Nanobody design against a Fibrella LytTR-family DNA-binding domain

A tryptophan on one of the target's strands is the most distinctive residue of this site, sharing a sheet surface with an arginine, a tyrosine and several leucines. The target is a LytTR family transcriptional regulator DNA-binding domain-containing protein from Fibrella, possibly just one domain of it, and the binder is a 121-residue nanobody. All structures and binding effects described here are computed predictions, not laboratory measurements.

Target sequence: MTTASQTAPGPTKIAGTPPQATLQIYQHNMGQQRMPVCELVLLQSNANYTWLVWTNGQRLLMPRTLKYYESKLPTSGFVRLHRNCTVNVQHIKAITRKVRVVEVQLSNGVCLTVARRRWTLVKRQFSQLGIS

Starting nanobody: EVQLVESGGGLVQPGGSLRLSCAASGSLSSNTDMAWYRQAPGKGRELVAGINSNGYATYADSVKGRFTISRDNAKNTLYLQMNSLRPEDTAVYYCAFYEWVNEYIPKTKYWGQGTLVTVSS

Predicted complex (target, then binder):
Amino acid sequence: MTTASQTAPGPTKIAGTPPQATLQIYQHNMGQQRMPVCELVLLQSNANYTWLVWTNGQRLLMPRTLKYYESKLPTSGFVRLHRNCTVNVQHIKAITRKVRVVEVQLSNGVCLTVARRRWTLVKRQFSQLGIS
Amino acid sequence: EVQLVESGGGLVQPGGSLRLSCAASGSLSSNTDMAWYRQAPGKGRELVAGINSNGYATYADSVKGRFTISRDNAKNTLYLQMNSLRPEDTAVYYCAFYEWVNEYIPKTKYWGQGTLVTVSS
Repeated sequence: MTTASQTAPGPTKIAGTPPQATLQIYQHNMGQQRMPVCELVLLQSNANYTWLVWTNGQRLLMPRTLKYYESKLPTSGFVRLHRNCTVNVQHIKAITRKVRVVEVQLSNGVCLTVARRRWTLVKRQFSQLGIS
Repeated sequence: EVQLVESGGGLVQPGGSLRLSCAASGSLSSNTDMAWYRQAPGKGRELVAGINSNGYATYADSVKGRFTISRDNAKNTLYLQMNSLRPEDTAVYYCAFYEWVNEYIPKTKYWGQGTLVTVSS
């Protein structure tokens, strides 16, 4: 590799999740709140509503769809594992391929299952982000 | 095994107030979030308010400023204080409890049987 790496924009992943990225959330008694995206672990669909789950285990049930929140997040930092779940790649520790499923292990040891129909897409996204 | 029982519904005039309660029978973990939903005749069920185990509350736009959700963790009881009631608040109100295995994995969702709130002059 001939030094082009010194300015290679790909490894910096500037489109990823910079430390200052925030997600705006409205709470009635507190108004608009800016929550750091780096603390957002995953999003889970609940019918037409979304659980936002943070690193401290805090969960907020929001009156918007999973798709709505995905549109507000950096495109390179989050991966949709199946129709009901999107995960922040910064919180992924390991990916284990088992006989009929692929498991994504989070930093705290919790495992999520990748939908079979999505594995090809998910694998490609992980490779592009430098995740094995 | 866990049953949710709502109470406090009834008939009230516009501008009036009601307080709904939802008590759980049986054993629930401290890792439980709670919410109120409602379903008006001919409409789908909608989220009214939610409150997580840390006490953070969210509200539908249609009720903010008028409704207050709260919880008593020692009694596993959920409340909804409804003030300034309007005819469009007429609905069957359901409580829901969300039990989690850990911070990220859902375990069980429980529904109450519903309590009718009618707001009419």

Numbering runs sequentially along each chain, not by an antibody scheme. Every mutation is in the binder, and each variant is built on and compared with the reference, the best design so far.

At the start, binder Asp33, Tyr98 and Trp100 lie against target Trp51, while Asn31, Asp33 and Asn52 make polar contacts with target Arg59. The binder's framework meets target Tyr49, and its CDR3 reaches a hydrophobic patch around target Val110.

With T58S and W100F, the nanobody is predicted to bind better. In CDR2, Ser58 keeps the threonine's hydrogen bond to the backbone of target Leu61 and also settles against target Leu60 and Met62, perhaps because losing a methyl group allows a closer approach. In CDR3, Phe100 covers target Trp51 and Arg59 as the tryptophan did, so a smaller ring seems sufficient. Binder Tyr59 gains contact with target Tyr26, while Ile105 leaves target Val110. Both mutations enter the reference.

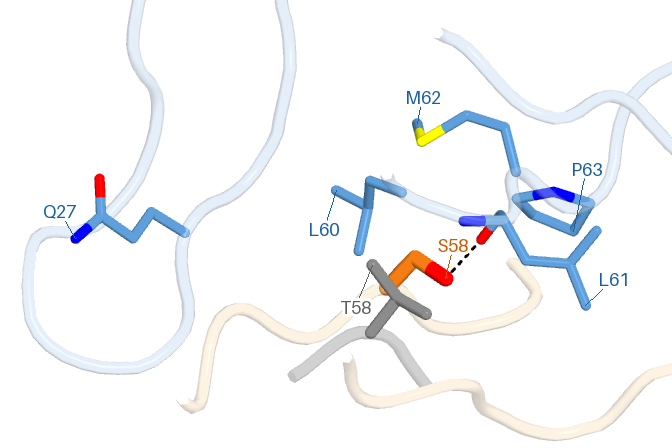
T58S beside target Leu60, Leu61 and Met62, with the old side chain in gray, the new one in orange and target residues in blue. These views use one predicted model apiece and draw its polar contacts as dashes; the text follows the consensus of the predictions, so the two can differ.

N31L with A35L, both in CDR1, gives much lower predicted affinity. The model cannot place this variant reliably, so any explanation rests on the old contacts. Leucine cannot reproduce the hydrogen bond from Asn31 to target Arg59, and Ala35, which just grazes target Leu61, may have no room to grow.

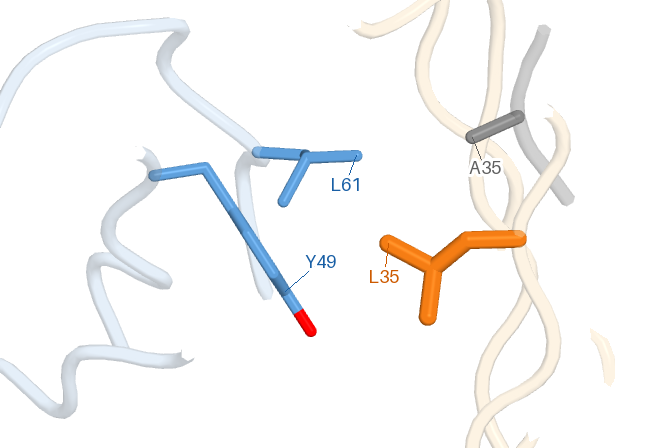
A35L with target Tyr49 and Leu61.

The pair D33E and F100L is predicted to be very damaging, leaving no dependable binding geometry. Asp33 in CDR1 and Phe100 both rest against target Trp51 and Arg59, and the aspartate forms a salt bridge with that arginine. Glutamate keeps the charge but may carry it too far out, while leucine lacks a flat face to lay against an indole or guanidinium group.

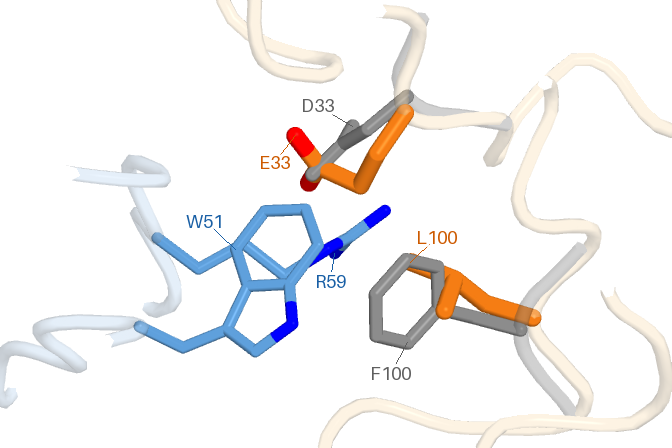
D33E and F100L overlaid on the reference pose, near target Trp51 and Arg59.

A variant carrying S58N and Y104L is inferior by the score, and its placement is uncertain. Asparagine may be too large for the spot where Ser58 bonds to the backbone of target Leu61. Tyr104 in CDR3 touches target Val110, a contact that leucine could plausibly make too, so the old contacts offer no clear case against that mutation.

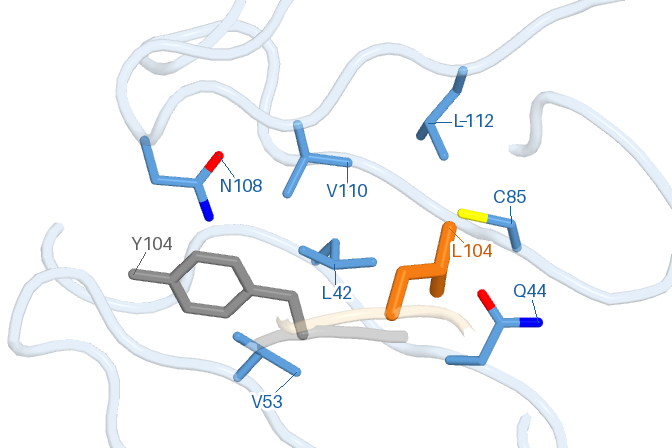
Y104L overlaid on the reference pose, near target Leu42, Val110 and Leu112.

Three CDR3 mutations, Y104N, P106D and K107Y, are together predicted to be advantageous. Asn104 only brushes target Val110, but binder Ile105 regains its contact there. Asp106 has no lasting partner where the proline had skimmed target Trp51. Tyr107 now lies against that tryptophan, whereas the lysine made no consistent contact. The added aromatic contact or a rearranged loop could explain the gain, and a tyrosine at 104 appears dispensable. All three are carried forward.

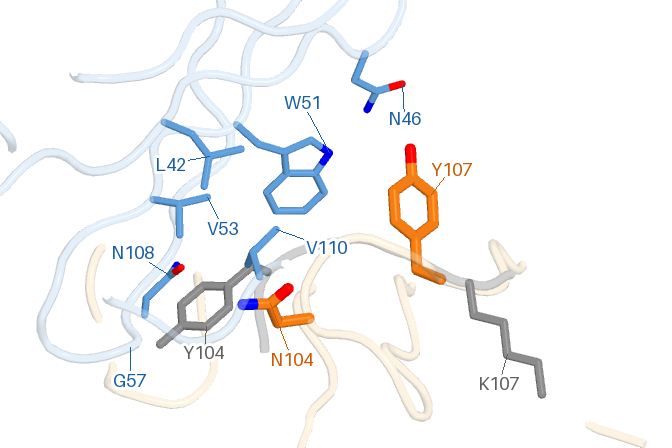
Y104N and K107Y with target Leu42, Trp51 and Val110.

Combining N31Y and Y107P makes the nanobody far less likely to bind, by the model. The pose shifts, and neither new residue holds on to the target. Gone are the hydrogen bond from Asn31 to target Arg59 and the contact of Tyr107 with target Trp51. Proline also restricts the backbone and may distort CDR3.

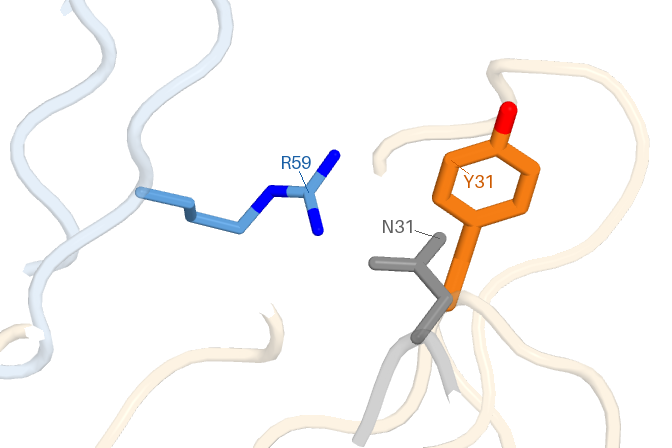
N31Y beside target Arg59.

For S58R with F100R, predicted affinity is far lower, and no trustworthy complex emerges. A long, charged side chain probably cannot fit where Ser58 nestles against target Leu60 and Met62. Arg100 would trade an aromatic ring for a positive charge next to target Arg59, inviting repulsion.

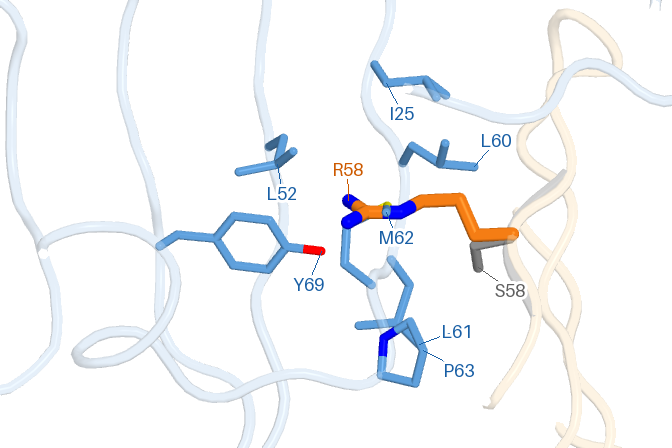
S58R overlaid on the reference pose, near target Leu60, Leu61 and Met62.

The set Y56T, Y59A, V101P and E103G is superior by the score. In CDR2, Thr56 keeps the tyrosine's contacts with target Gln27 and Leu60 and hydrogen-bonds to target Gln58, which the ring had simply leaned on. Ala59 largely gives up the contact with target Tyr26, and binder Ala57 gains a main-chain hydrogen bond with the backbone of target His28. Smaller side chains may let CDR2 approach more closely.

In CDR3, position 101 stays clear of the target, and Gly103 skims target Gly109 and Val110, where the glutamate had no regular partner. Any effect of these two may come through loop shape. All four mutations join the reference, their individual shares unknown.

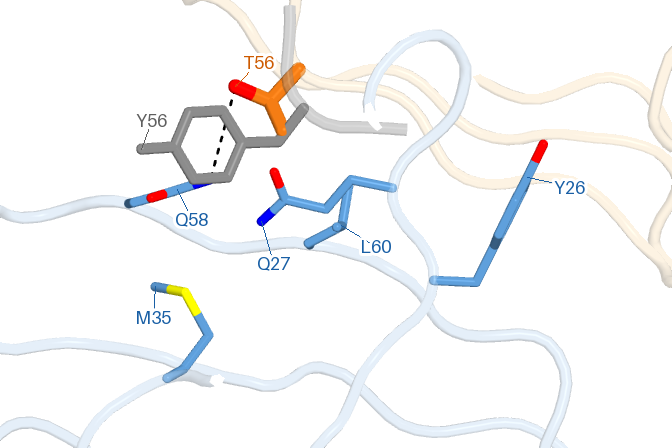
Y56T with target Gln27, Gln58 and Leu60.

D33P plus A57T is predicted to bind much worse, and the model finds no convincing arrangement. Proline removes the charge that pairs Asp33 with target Arg59. Threonine could in principle keep the backbone bond from position 57 to target His28, but its branched side chain may crowd so close an approach.

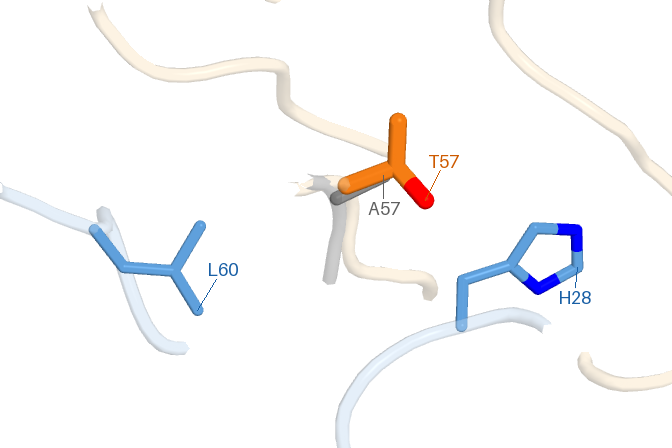
A57T overlaid on the reference pose, near target His28 and Leu60.

Introducing A57F, S58Y and F100D lowers predicted affinity sharply, with no reliable placement. Two large rings arrive where small CDR2 residues bond to the target backbone at His28 and Leu61, and they probably obstruct it. Asp100 might attract target Arg59, but it cannot cover target Trp51 as phenylalanine does.

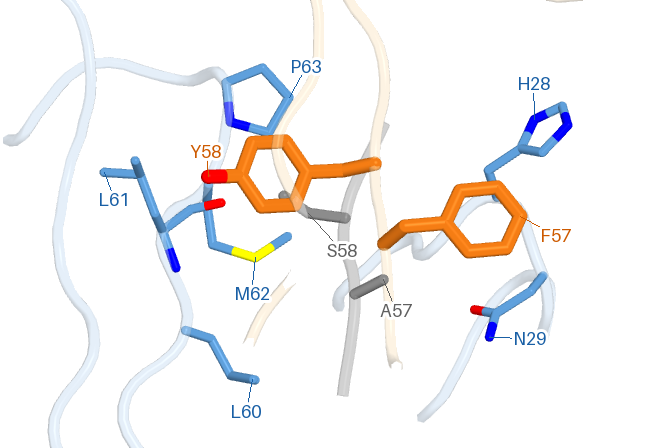
S58Y and A57F with target His28, Leu60, Leu61 and Met62.

The mutations D33F and N52D are predicted to be highly damaging, and the binding mode is unresolved. Phenylalanine could touch target Trp51 but forfeits the salt bridge to target Arg59. Asn52 in CDR2 hydrogen-bonds to that arginine's backbone, and if it acts as the donor, aspartate cannot stand in. Moving the negative charge from 33 to 52 does not appear to compensate.

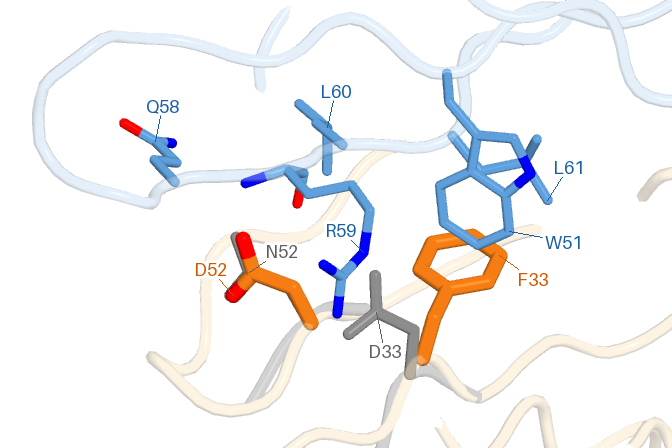
D33F and N52D overlaid on the reference pose, near target Trp51 and Arg59.

With A59W, Y98V, F100E and G103W, binding is much less likely by the model, which settles on no firm orientation. Tyr98 in CDR3 hydrogen-bonds to target Asn46 and lies against target Trp51 and Leu61, a combination valine cannot match. Glu100 removes another ring from the same area. The tryptophans add bulk at lightly contacting positions, although 59 held a tyrosine earlier, so size alone is a weak explanation there.

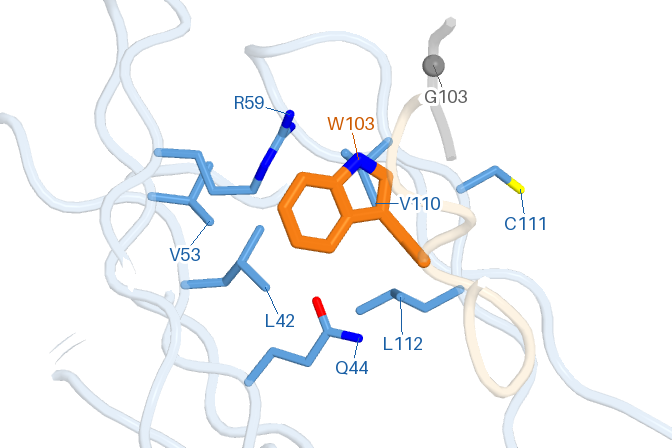
G103W overlaid on the reference pose, near target Leu42, Gln44 and Val110.

A variant with D33E, F100L, Y107R and K109N is greatly inferior by the score and again cannot be positioned with confidence. In this reference, CDR3 residues Tyr107 and Lys109 make only glancing contacts, both near target Asn46. D33E and F100L have already fared badly as a pair, so disruption around target Trp51 and Arg59 is the simplest reading.

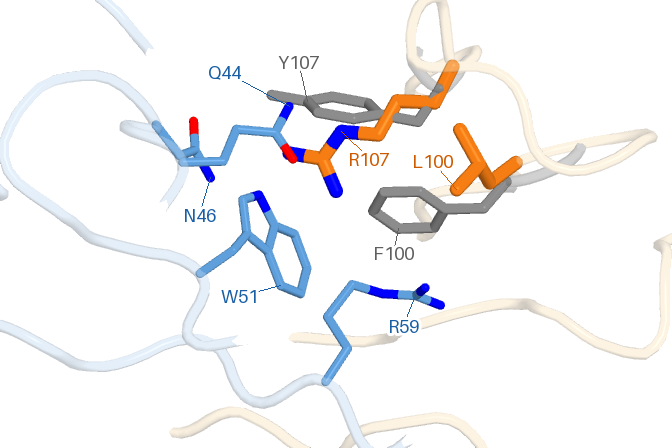
Y107R and F100L overlaid on the reference pose, near target Asn46, Trp51 and Arg59.

N52K, Y98K and G103L together are predicted to bind far worse, with the complex left ill-defined. Lys52 would replace a short partner for the backbone of target Arg59 with a long cation near that positive residue. Lys98 would put a charge against target Trp51 and Leu61 in place of a ring. Leu103 may restrict a loop conformation that glycine permits.

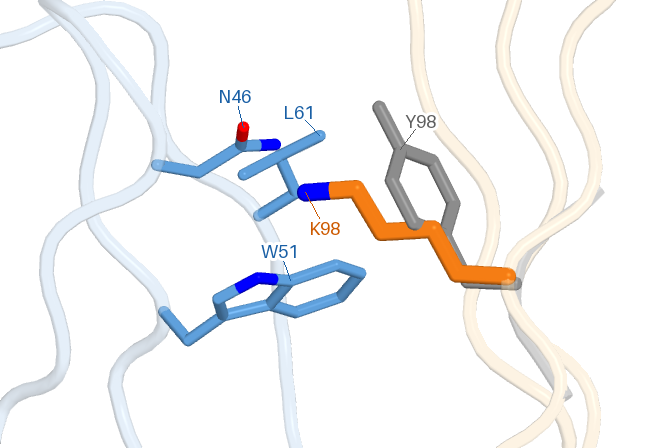
Y98K overlaid on the reference pose, near target Asn46, Trp51 and Leu61.

Pairing Y98D with Y107F gives a much lower predicted affinity. Asp98 still touches target Trp51 but loses both the hydrogen bond to target Asn46 and the contact with target Leu61. Binder Thr56 also parts from target Gln27. Phe107 meets Trp51 more fully than the tyrosine did, which points to position 98 as the likelier cause: aspartate is short, and costly to bury beside hydrophobic groups.

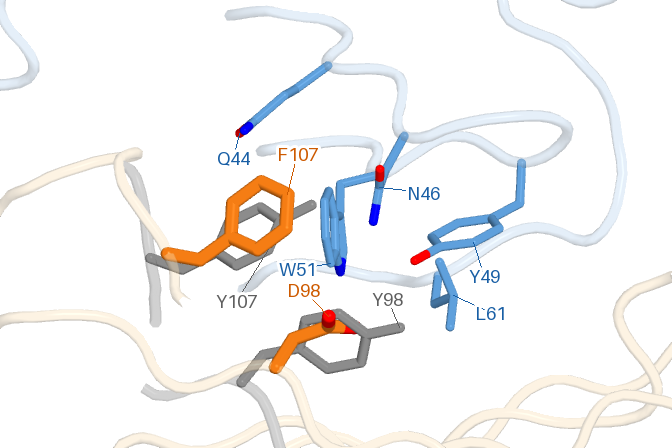
Y98D and Y107F with target Asn46, Trp51 and Leu61.

The combination of A35L, S58Y and Y107Q is predicted to be severely damaging and yields no credible docking geometry. Leu35 and Tyr58 both add bulk near target Leu61, and each appeared in an earlier variant that fared badly. Gln107 replaces a ring that only brushes target Gln44, Asn46 and Trp51, so crowding seems the more plausible problem.

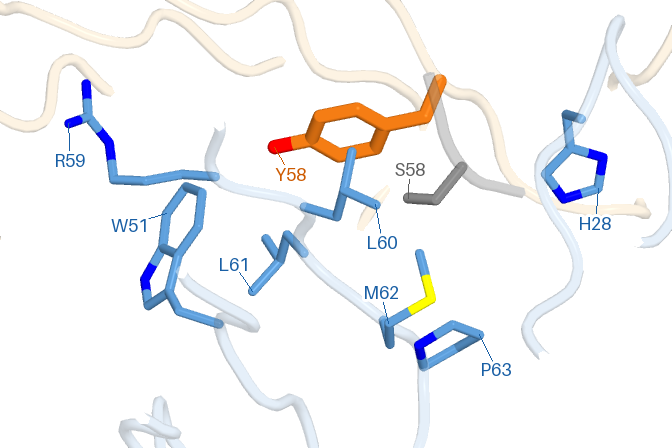
S58Y with target Leu60, Leu61 and Met62.

The best design overall carries Y56T, T58S, Y59A, W100F, V101P, E103G, Y104N, P106D and K107Y. It is predicted to bind far better than the starting nanobody, and the model is confident in its interface.

Final nanobody: EVQLVESGGGLVQPGGSLRLSCAASGSLSSNTDMAWYRQAPGKGRELVAGINSNGTASAADSVKGRFTISRDNAKNTLYLQMNSLRPEDTAVYYCAFYEFPNGNIDYTKYWGQGTLVTVSS

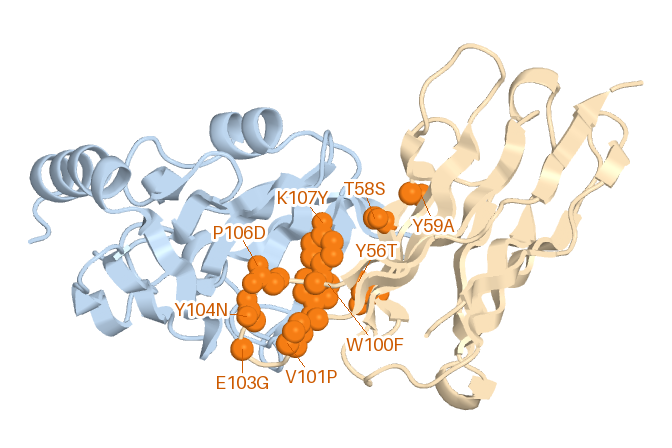
The whole final complex, with the target in pale blue, the binder in pale orange and side chains that differ from the start as orange spheres.

The predictions favor a binder that covers target Trp51 with aromatic rings and meets target Arg59 with short polar groups. That means tyrosine at 98, which also reaches target Asn46 and Leu61, phenylalanine or possibly tryptophan at 100, aspartate at 33, and asparagine at 31 and 52. In CDR2 they favor small residues: Thr56 bonding to target Gln58, and Ala57 and Ser58 bonding to the target backbone at His28 and Leu61.

Around this core, binder Ile105 supplies a hydrophobic side chain to target Leu42, Val110 and Leu112 and a backbone hydrogen bond to target Gln44. In the framework, Tyr37 and Leu47 rest against target Tyr49, and Asp61 forms a salt bridge with target Arg64. These positions were never varied.

The predictions disfavor added bulk at 35, 57 and 58, charged or aliphatic replacements for the rings at 98 and 100, new positive charge near target Arg59, and replacing Asp33, even with glutamate. Because every variant changed several residues, each of these preferences is an inference from combinations.